User: The target is a dodecin domain-containing protein from a Nitrososphaerota archaeon. Its site lies mainly along a strand near the start of the chain.

Target sequence: MFKFHMIGTIGFESEILSSVTENIDKFIEEMTKQHGSTFKLIDIKFSSAAKPVEGTRQNSDVNYSALVIYEV

Starting minibinder: DRVYEHYFVLVEGENGTVLIDLGDDRGAVDLLKRLFDEIVARRSPASLERQYRRLLSEPGITPTARRGLRRLYEFLQRELAQ

Folding the sequences together gives this model.
């Protein structure tokens, strides 16, 4: 028996955490509306990284990244 | 702020699987689906070859889609040869 799956990933990056989390929420909402039960959320991978601040050795900025993995 | 998308096709055969990286080319997914539908419909090496060649001839086909179609075509022909 042959089966065909489309696996998608969508990534969001921002220096503002709420921007990332809001984009994830919007994406899931839109995909659920568009595809119904054929949309399956597989995983969300999240990371953060400090960004060097010019002229000092202290890190004062953070870059947030999320990867949403899904099937339709 | 940055947003990026990436697509894969996973096909399960009777004797194995193939995972095909299609980058950000959503249109390539549709082309691979059309090739896959041919094996479900007919299970014929000849009909699969005709569909493969037809899909390769579509105007505006991308290098990603060509590579993906070739990867899937070779997998499906191997499966039919079992």
């Amino acid at each position: 028996m042959f089966k065909f799956h489309m696996i998608g990933t969508i990534g969001f990056e921002s220096e503002i955490l709420s921007s990332v989390t809001e984009n994830i929420d919007k994406f899931i909402e839109e995909m659920t509306k568009q595809h119904g039960s054929t949309f399956k959320l597989i995983d969300i991978k999240f990371s953060s990284a400090a960004k060097p601040v010019e002229g000092t050795r202290q890190n004062s900025d953070v870059n947030y990244s999320a990867l949403v993995i899904y099937e339709v | 702020d940055r947003v990026y998308e990436h697509y894969f096709v996973l096909v399960e055969g009777e004797n194995g699987t193939v995972l095909i990286d299609l980058g950000d080319d959503r249109g390539a997914v549709d082309l691979l689906k059309r090739l896959f539908d041919e094996i479900v419909a007919r299970r014929s090496p000849a009909s699969l070859e005709r569909q493969y060649r037809r899909l390769l001839s579509e105007p505006g086909i991308t290098p990603t889609a060509r590579r993906g179609l070739r990867r899937l075509y070779e997998f499906l022909q191997r499966e039919l040869a079992q």

How do they fit together?

Model: The structures and binding effects described here are plausible, but all are computed rather than measured. The binder's first strand pairs with the target's through backbone hydrogen bonds to K3, H5, I7, T9, G11 and E13. The binder's helices cover the target's hydrophobic F2, F4 and M6.

User: On the binder's strand, L10 touches target H5 and I7, while E12 touches K3 and hydrogen-bonds to H5. What about L to R at position 10 with E to Q at position 12?

Model: Predicted affinity increases, and this variant becomes the current lead. Both positions keep their backbone pairing. R10 forms a salt bridge with target E71, Q12 gives up the side-chain contacts, and binder R26 now meets target M6. The new charge pair is a likely contributor, though neither substitution is tested alone.

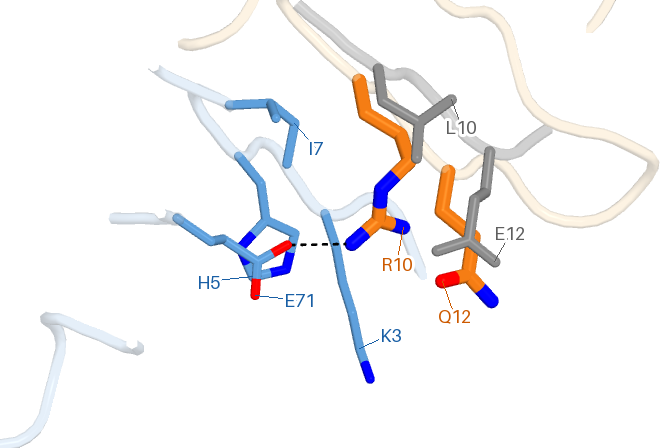
L to R at position 10 and E to Q at position 12, with old side chains gray, new ones orange, and target K3, H5, I7 and E71 blue. In every panel, a dashed line is a polar contact in that particular model; the text counts only contacts that most of the models share.

User: K33, in the binder's first helix, rests against target F4. What does K to Y at position 33 do?

Model: It is predicted to be harmless, without displacing the current lead. Tyrosine also meets F4, so its ring may simply stand in for lysine's hydrocarbon stem.

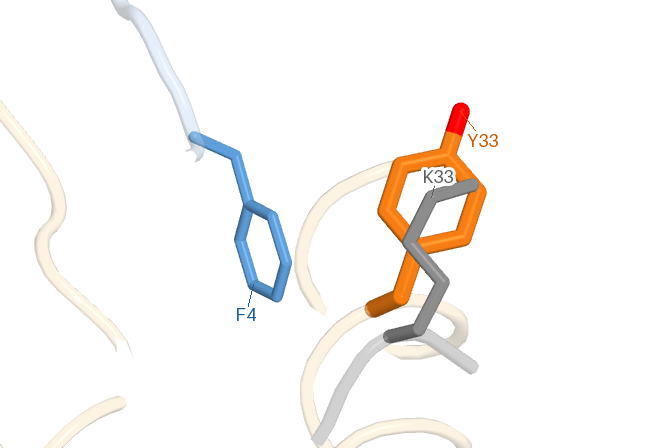
K to Y at position 33, beside target F4.

User: Binder F8 lies against target I7, and R10 contacts H5 and E71. How about F to Y at position 8 with R to H at position 10?

Model: Predicted affinity is about the same, so the current lead stays. Y8 still touches target I7, and H10 joins it there while losing the salt bridge. That packing may offset the loss, which suggests the bridge is not indispensable.

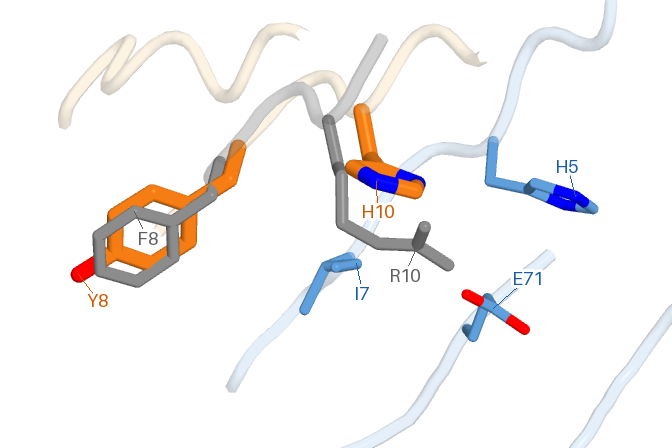
R to H at position 10 and F to Y at position 8, with target H5, I7 and E71.

User: And R to Y at position 10 alone, replacing the partner of target E71?

Model: That is expected to hurt. Tyrosine keeps the backbone pairing and packing with target H5, but a neutral ring cannot form the salt bridge, and apparently nothing compensates.

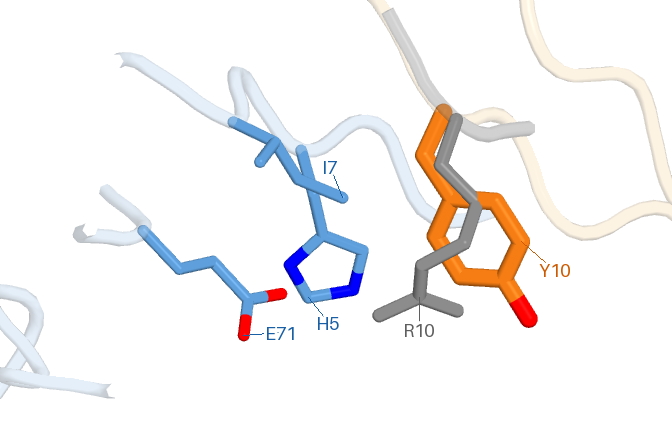
R to Y at position 10, near target H5, I7 and E71.

User: F36, in the binder's first helix, sits against target F2, K3 and F4. What follows from F to Y at position 36?

Model: It is expected neither to help nor to hurt, and F36 stays. The ring keeps those neighbours and its hydroxyl hydrogen-bonds to the backbone of target F2 and K3, while binder L32 leaves F4. The bonds may only repay the cost of taking a hydroxyl out of water.

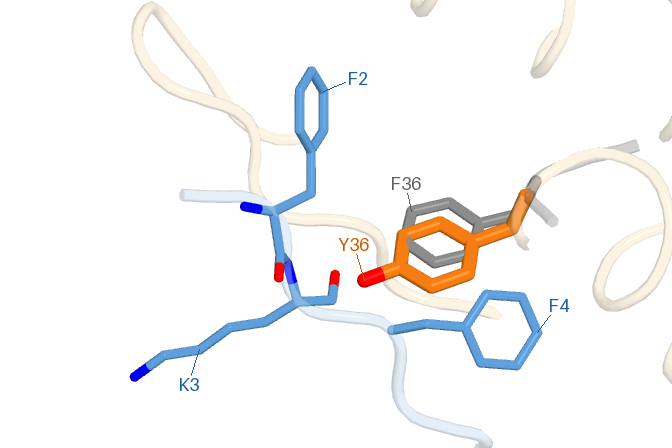
F to Y at position 36, with target F2, K3 and F4.

User: The binder's strand residue E5 touches target I10, and its loop residue E14 hydrogen-bonds to the backbone of M1. What about E to G at position 5 with E to Y at position 14?

Model: The pair is predicted to impair binding. G5 only grazes target T9 and I10, and Y14 lies against M1 and F2 without the hydrogen bond. Glycine's flexibility may loosen the strand, but either substitution could be responsible.

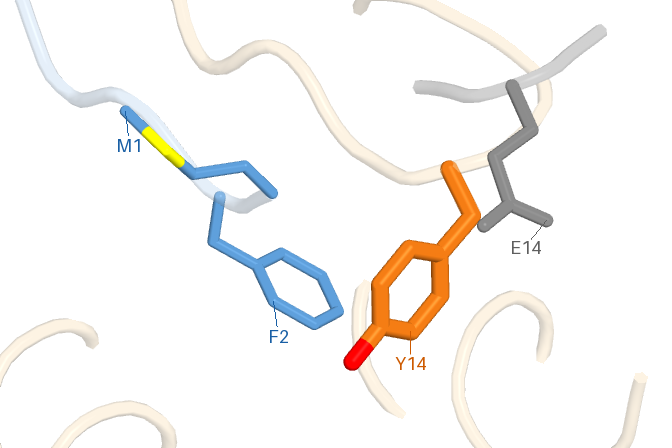
E to Y at position 14, beside target M1 and F2.

User: V9, on the binder's strand, contacts target F4, while G13, in the following loop, hardly reaches M1 and F2. What of V to W at position 9 with G to F at position 13?

Model: Predicted affinity decreases sharply. W9 spreads over target F4, H5 and M6, and F13 meets M1 and F2, but binder R26 and V29 lose M6. The bulky tryptophan may push the helix aside, although losing the loop's glycine could also matter.

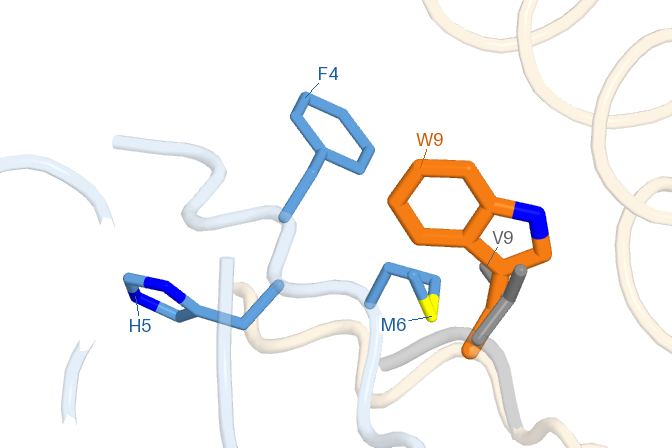
V to W at position 9, with target F4, H5 and M6.

User: Binder V9 and F36 share target F4, with F36 also reaching F2 and K3. How do V to I at position 9 and F to M at position 36 fare?

Model: Together they are predicted to be harmful. I9 adds target M6, but M36 loses K3, and binder R26, L32 and R43 lose their contacts with M6, F4 and F2, respectively. This cluster seems to depend on shape as well as hydrophobicity.

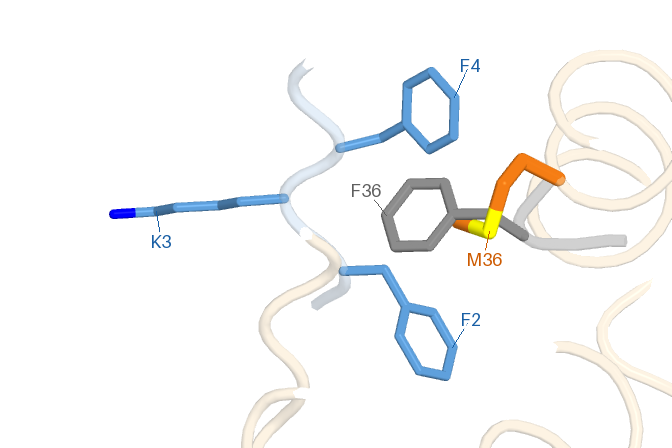
F to M at position 36, near target F2, K3 and F4.

User: What about E to L at position 14, where the glutamate both touches and hydrogen-bonds to target M1?

Model: Predicted affinity is essentially unchanged, as is the current lead. Leucine touches M1 without the bond, so that bond is probably worth little.

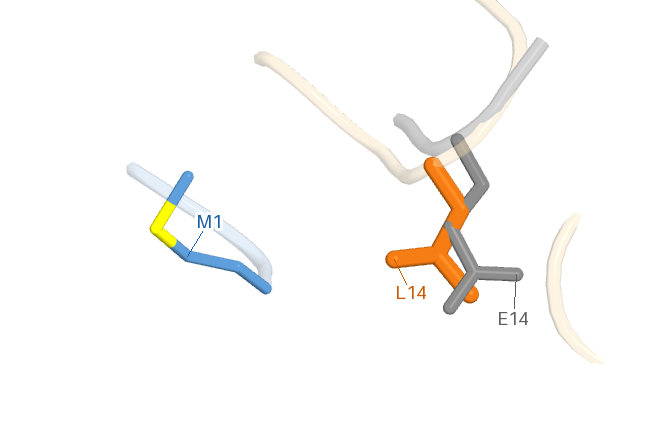
E to L at position 14, beside target M1.

User: On the binder's strand, V3 touches target I10 and F12, and R10 meets H5 and E71. What about V to Y at position 3 with R to Q at position 10?

Model: This variant is expected to hurt. Y3 keeps valine's partners, whereas Q10 retains only its backbone pairing with target H5. Losing arginine's charge and packing is a plausible cause, though the tyrosine may contribute.

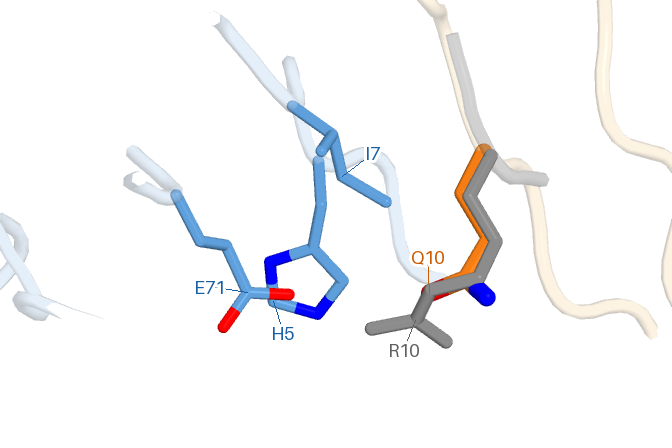
R to Q at position 10, with target H5, I7 and E71.

User: Binder F8 leans on target I7, and I39, in the first helix, on target F2. What comes of F to D at position 8 with I to V at position 39?

Model: The combination is predicted to improve binding and becomes the current lead. D8 keeps the backbone bond to target I7 but loses the packing, and V39 still reaches F2. These contacts do not explain the gain.

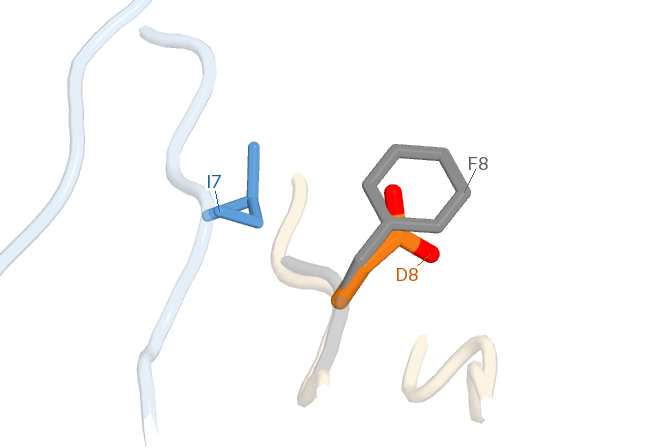
F to D at position 8, beside target I7.

User: Y7, on the binder's strand, touches target M6, and R10 pairs with E71. How about Y to Q at position 7 with R to Y at position 10?

Model: They are predicted to impair binding severely. Q7 still meets target M6 and Y10 lies against H5 and I7, but the salt bridge goes, as does binder R26's contact with M6. Tyrosine at position 10 is already unfavorable alone, and removing the ring at position 7 may compound that.

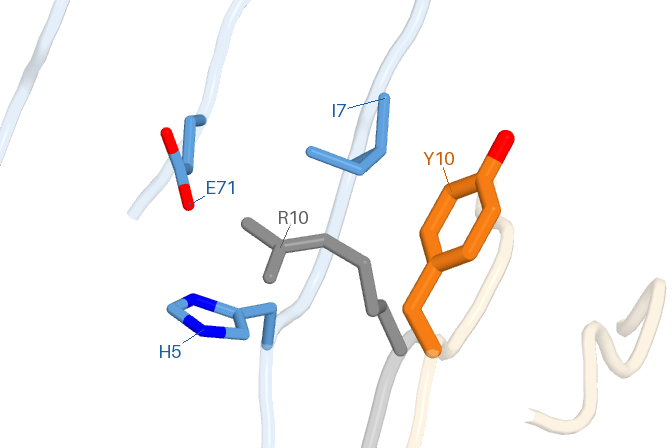
R to Y at position 10, alongside target H5, I7 and E71.

User: Binder R10 reaches target E71, while Q12 makes only a backbone pairing with K3. What about R to S at position 10 with Q to E at position 12?

Model: Predicted affinity decreases. E12 regains packing against target K3, but serine is short and uncharged, and keeps only the backbone bond to H5. The missing salt bridge is again a likely factor.

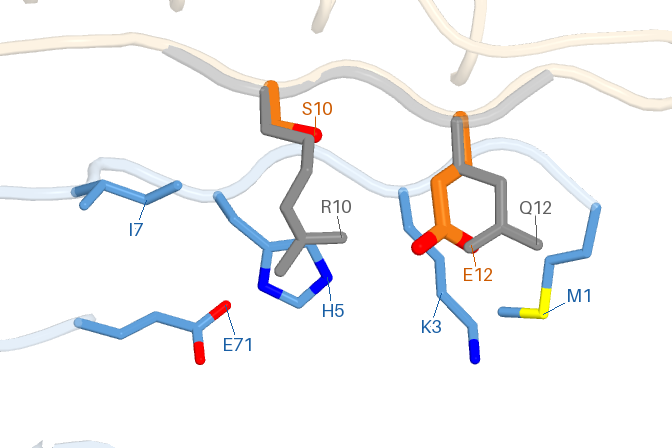
R to S at position 10 and Q to E at position 12, with target M1, K3, H5, I7 and E71.

User: And K to I at position 33, where the lysine touches target F4?

Model: It is predicted to be harmful. Isoleucine still touches F4, so the local contacts offer no explanation, though far away binder Y4 loses a hydrogen bond to target E13. Unlike lysine and tyrosine, isoleucine branches close to the backbone, which may suit this helix less well.

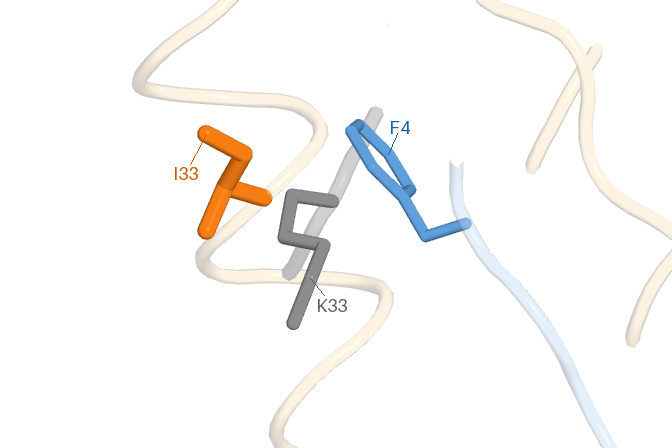
K to I at position 33, next to target F4.

User: Binder E5 rests on target I10. What does E to N at position 5 do?

Model: This substitution is expected to help, and it joins the current lead. N5 keeps the I10 contact, while binder Y4 gains target L67 and loses its hydrogen bond to E13. A shorter, neutral side chain may sit more comfortably beside the hydrophobic I10.

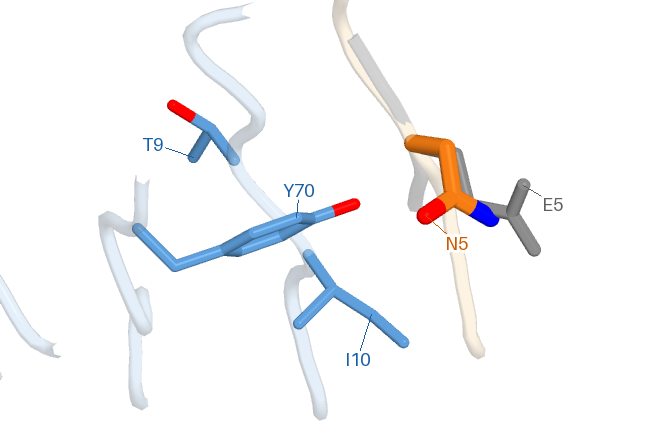
E to N at position 5, with target T9, I10 and Y70.

User: Binder Y7 contacts target M6, and F36 covers F2, K3 and F4. What about Y to W at position 7 with F to I at position 36?

Model: A large decrease in predicted affinity follows. W7 extends to target G8 and Y70, but I36 keeps only F4, which binder L32 no longer touches. Poorer coverage by the helix may outweigh the added contacts, although the two effects cannot be separated.

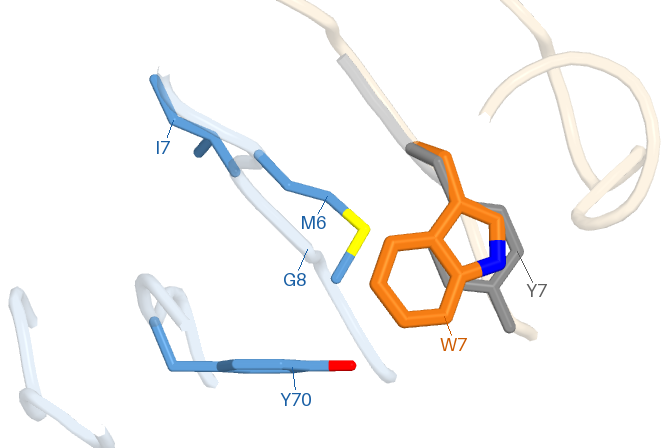
Y to W at position 7, near target M6, I7, G8 and Y70.

User: With binder V3 on target I10 and F12, and F36 on F2, K3 and F4, how do V to Y at position 3 and F to L at position 36 fare?

Model: They are expected to hurt. Y3 pairs with the backbone of target G11 and touches G11, F12 and E13, while binder Y4 moves toward T9 and N5 leaves I10. This suggests that the strand's end slips out of register. L36 also loses target K3, so either substitution may be costly.

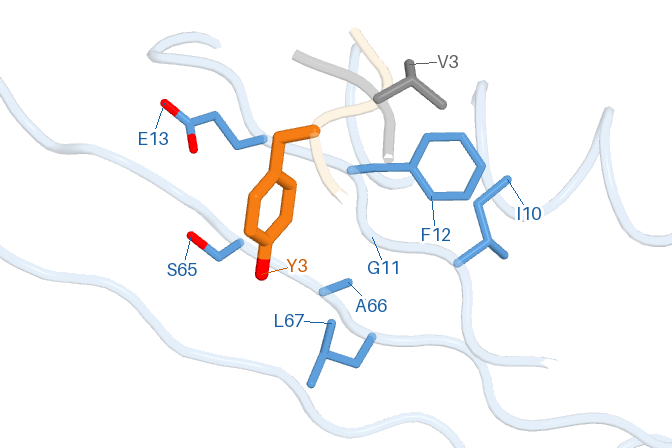
V to Y at position 3, with target I10, G11, F12, E13 and L67.

User: What about V to Y at position 9, where the valine meets target F4?

Model: It is predicted to be very harmful. The binder adopts a different pose, with Y9 against target M6, G8 and Y70 instead of F4. The original arrangement probably has no room for a large ring here, consistent with the tryptophan variant.

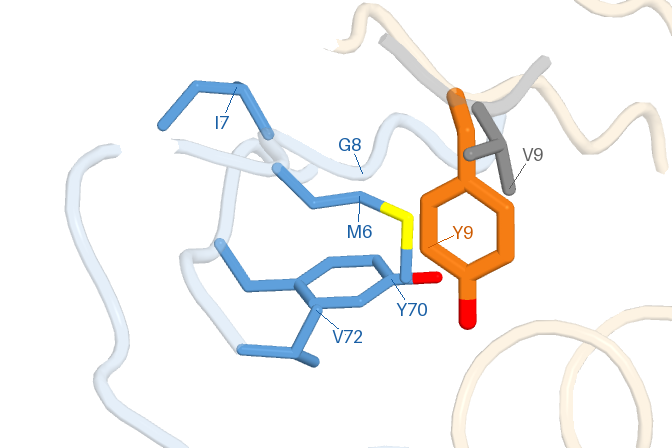
V to Y at position 9, with the old binder overlaid on the new pose near target M6, I7, G8, Y70 and V72.

User: Which design is best overall?

Model: The current lead, which carries E to N at position 5, F to D at position 8, L to R at position 10, E to Q at position 12 and I to V at position 39. Its predicted binding is far better than the starting design's, and its interface is modelled with confidence.

Final sequence: DRVYNHYDVRVQGENGTVLIDLGDDRGAVDLLKRLFDEVVARRSPASLERQYRRLLSEPGITPTARRGLRRLYEFLQRELAQ

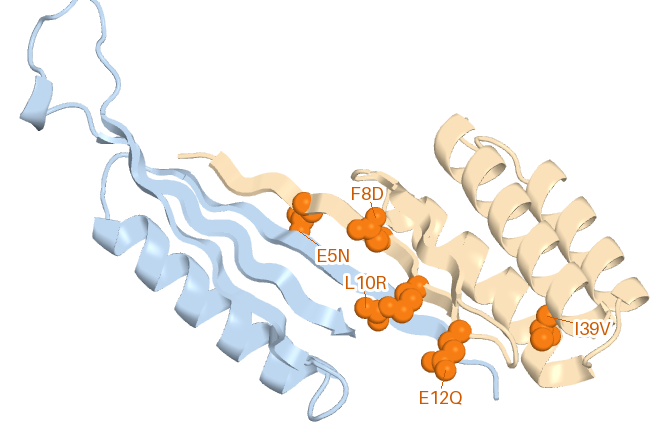
The final complex, with the target pale blue, the binder pale orange and the substituted side chains as orange spheres.

User: What does this target want from a binder?

Model: The predictions favor a strand whose even positions, 2 through 12, pair with the target's backbone from E13 to K3, backed by helices that fit closely around target F2, F4 and M6. That fit is best served by a small valine at binder position 9 and phenylalanine or tyrosine at 36, with lysine or tyrosine at 33. Arginine is favored at position 10, opposite target E71, although histidine matches it when accompanied by tyrosine at 8. Asparagine is preferred to glutamate at 5, position 8 needs no ring, and position 14 accepts glutamate or leucine.

The predictions disfavor large rings at position 9, tyrosine at 10 and isoleucine at 33. On the weaker evidence of paired substitutions, they also disfavor tyrosine at 3, glycine at 5, glutamine or tryptophan at 7, glutamine or serine at 10, and non-aromatic side chains at 36.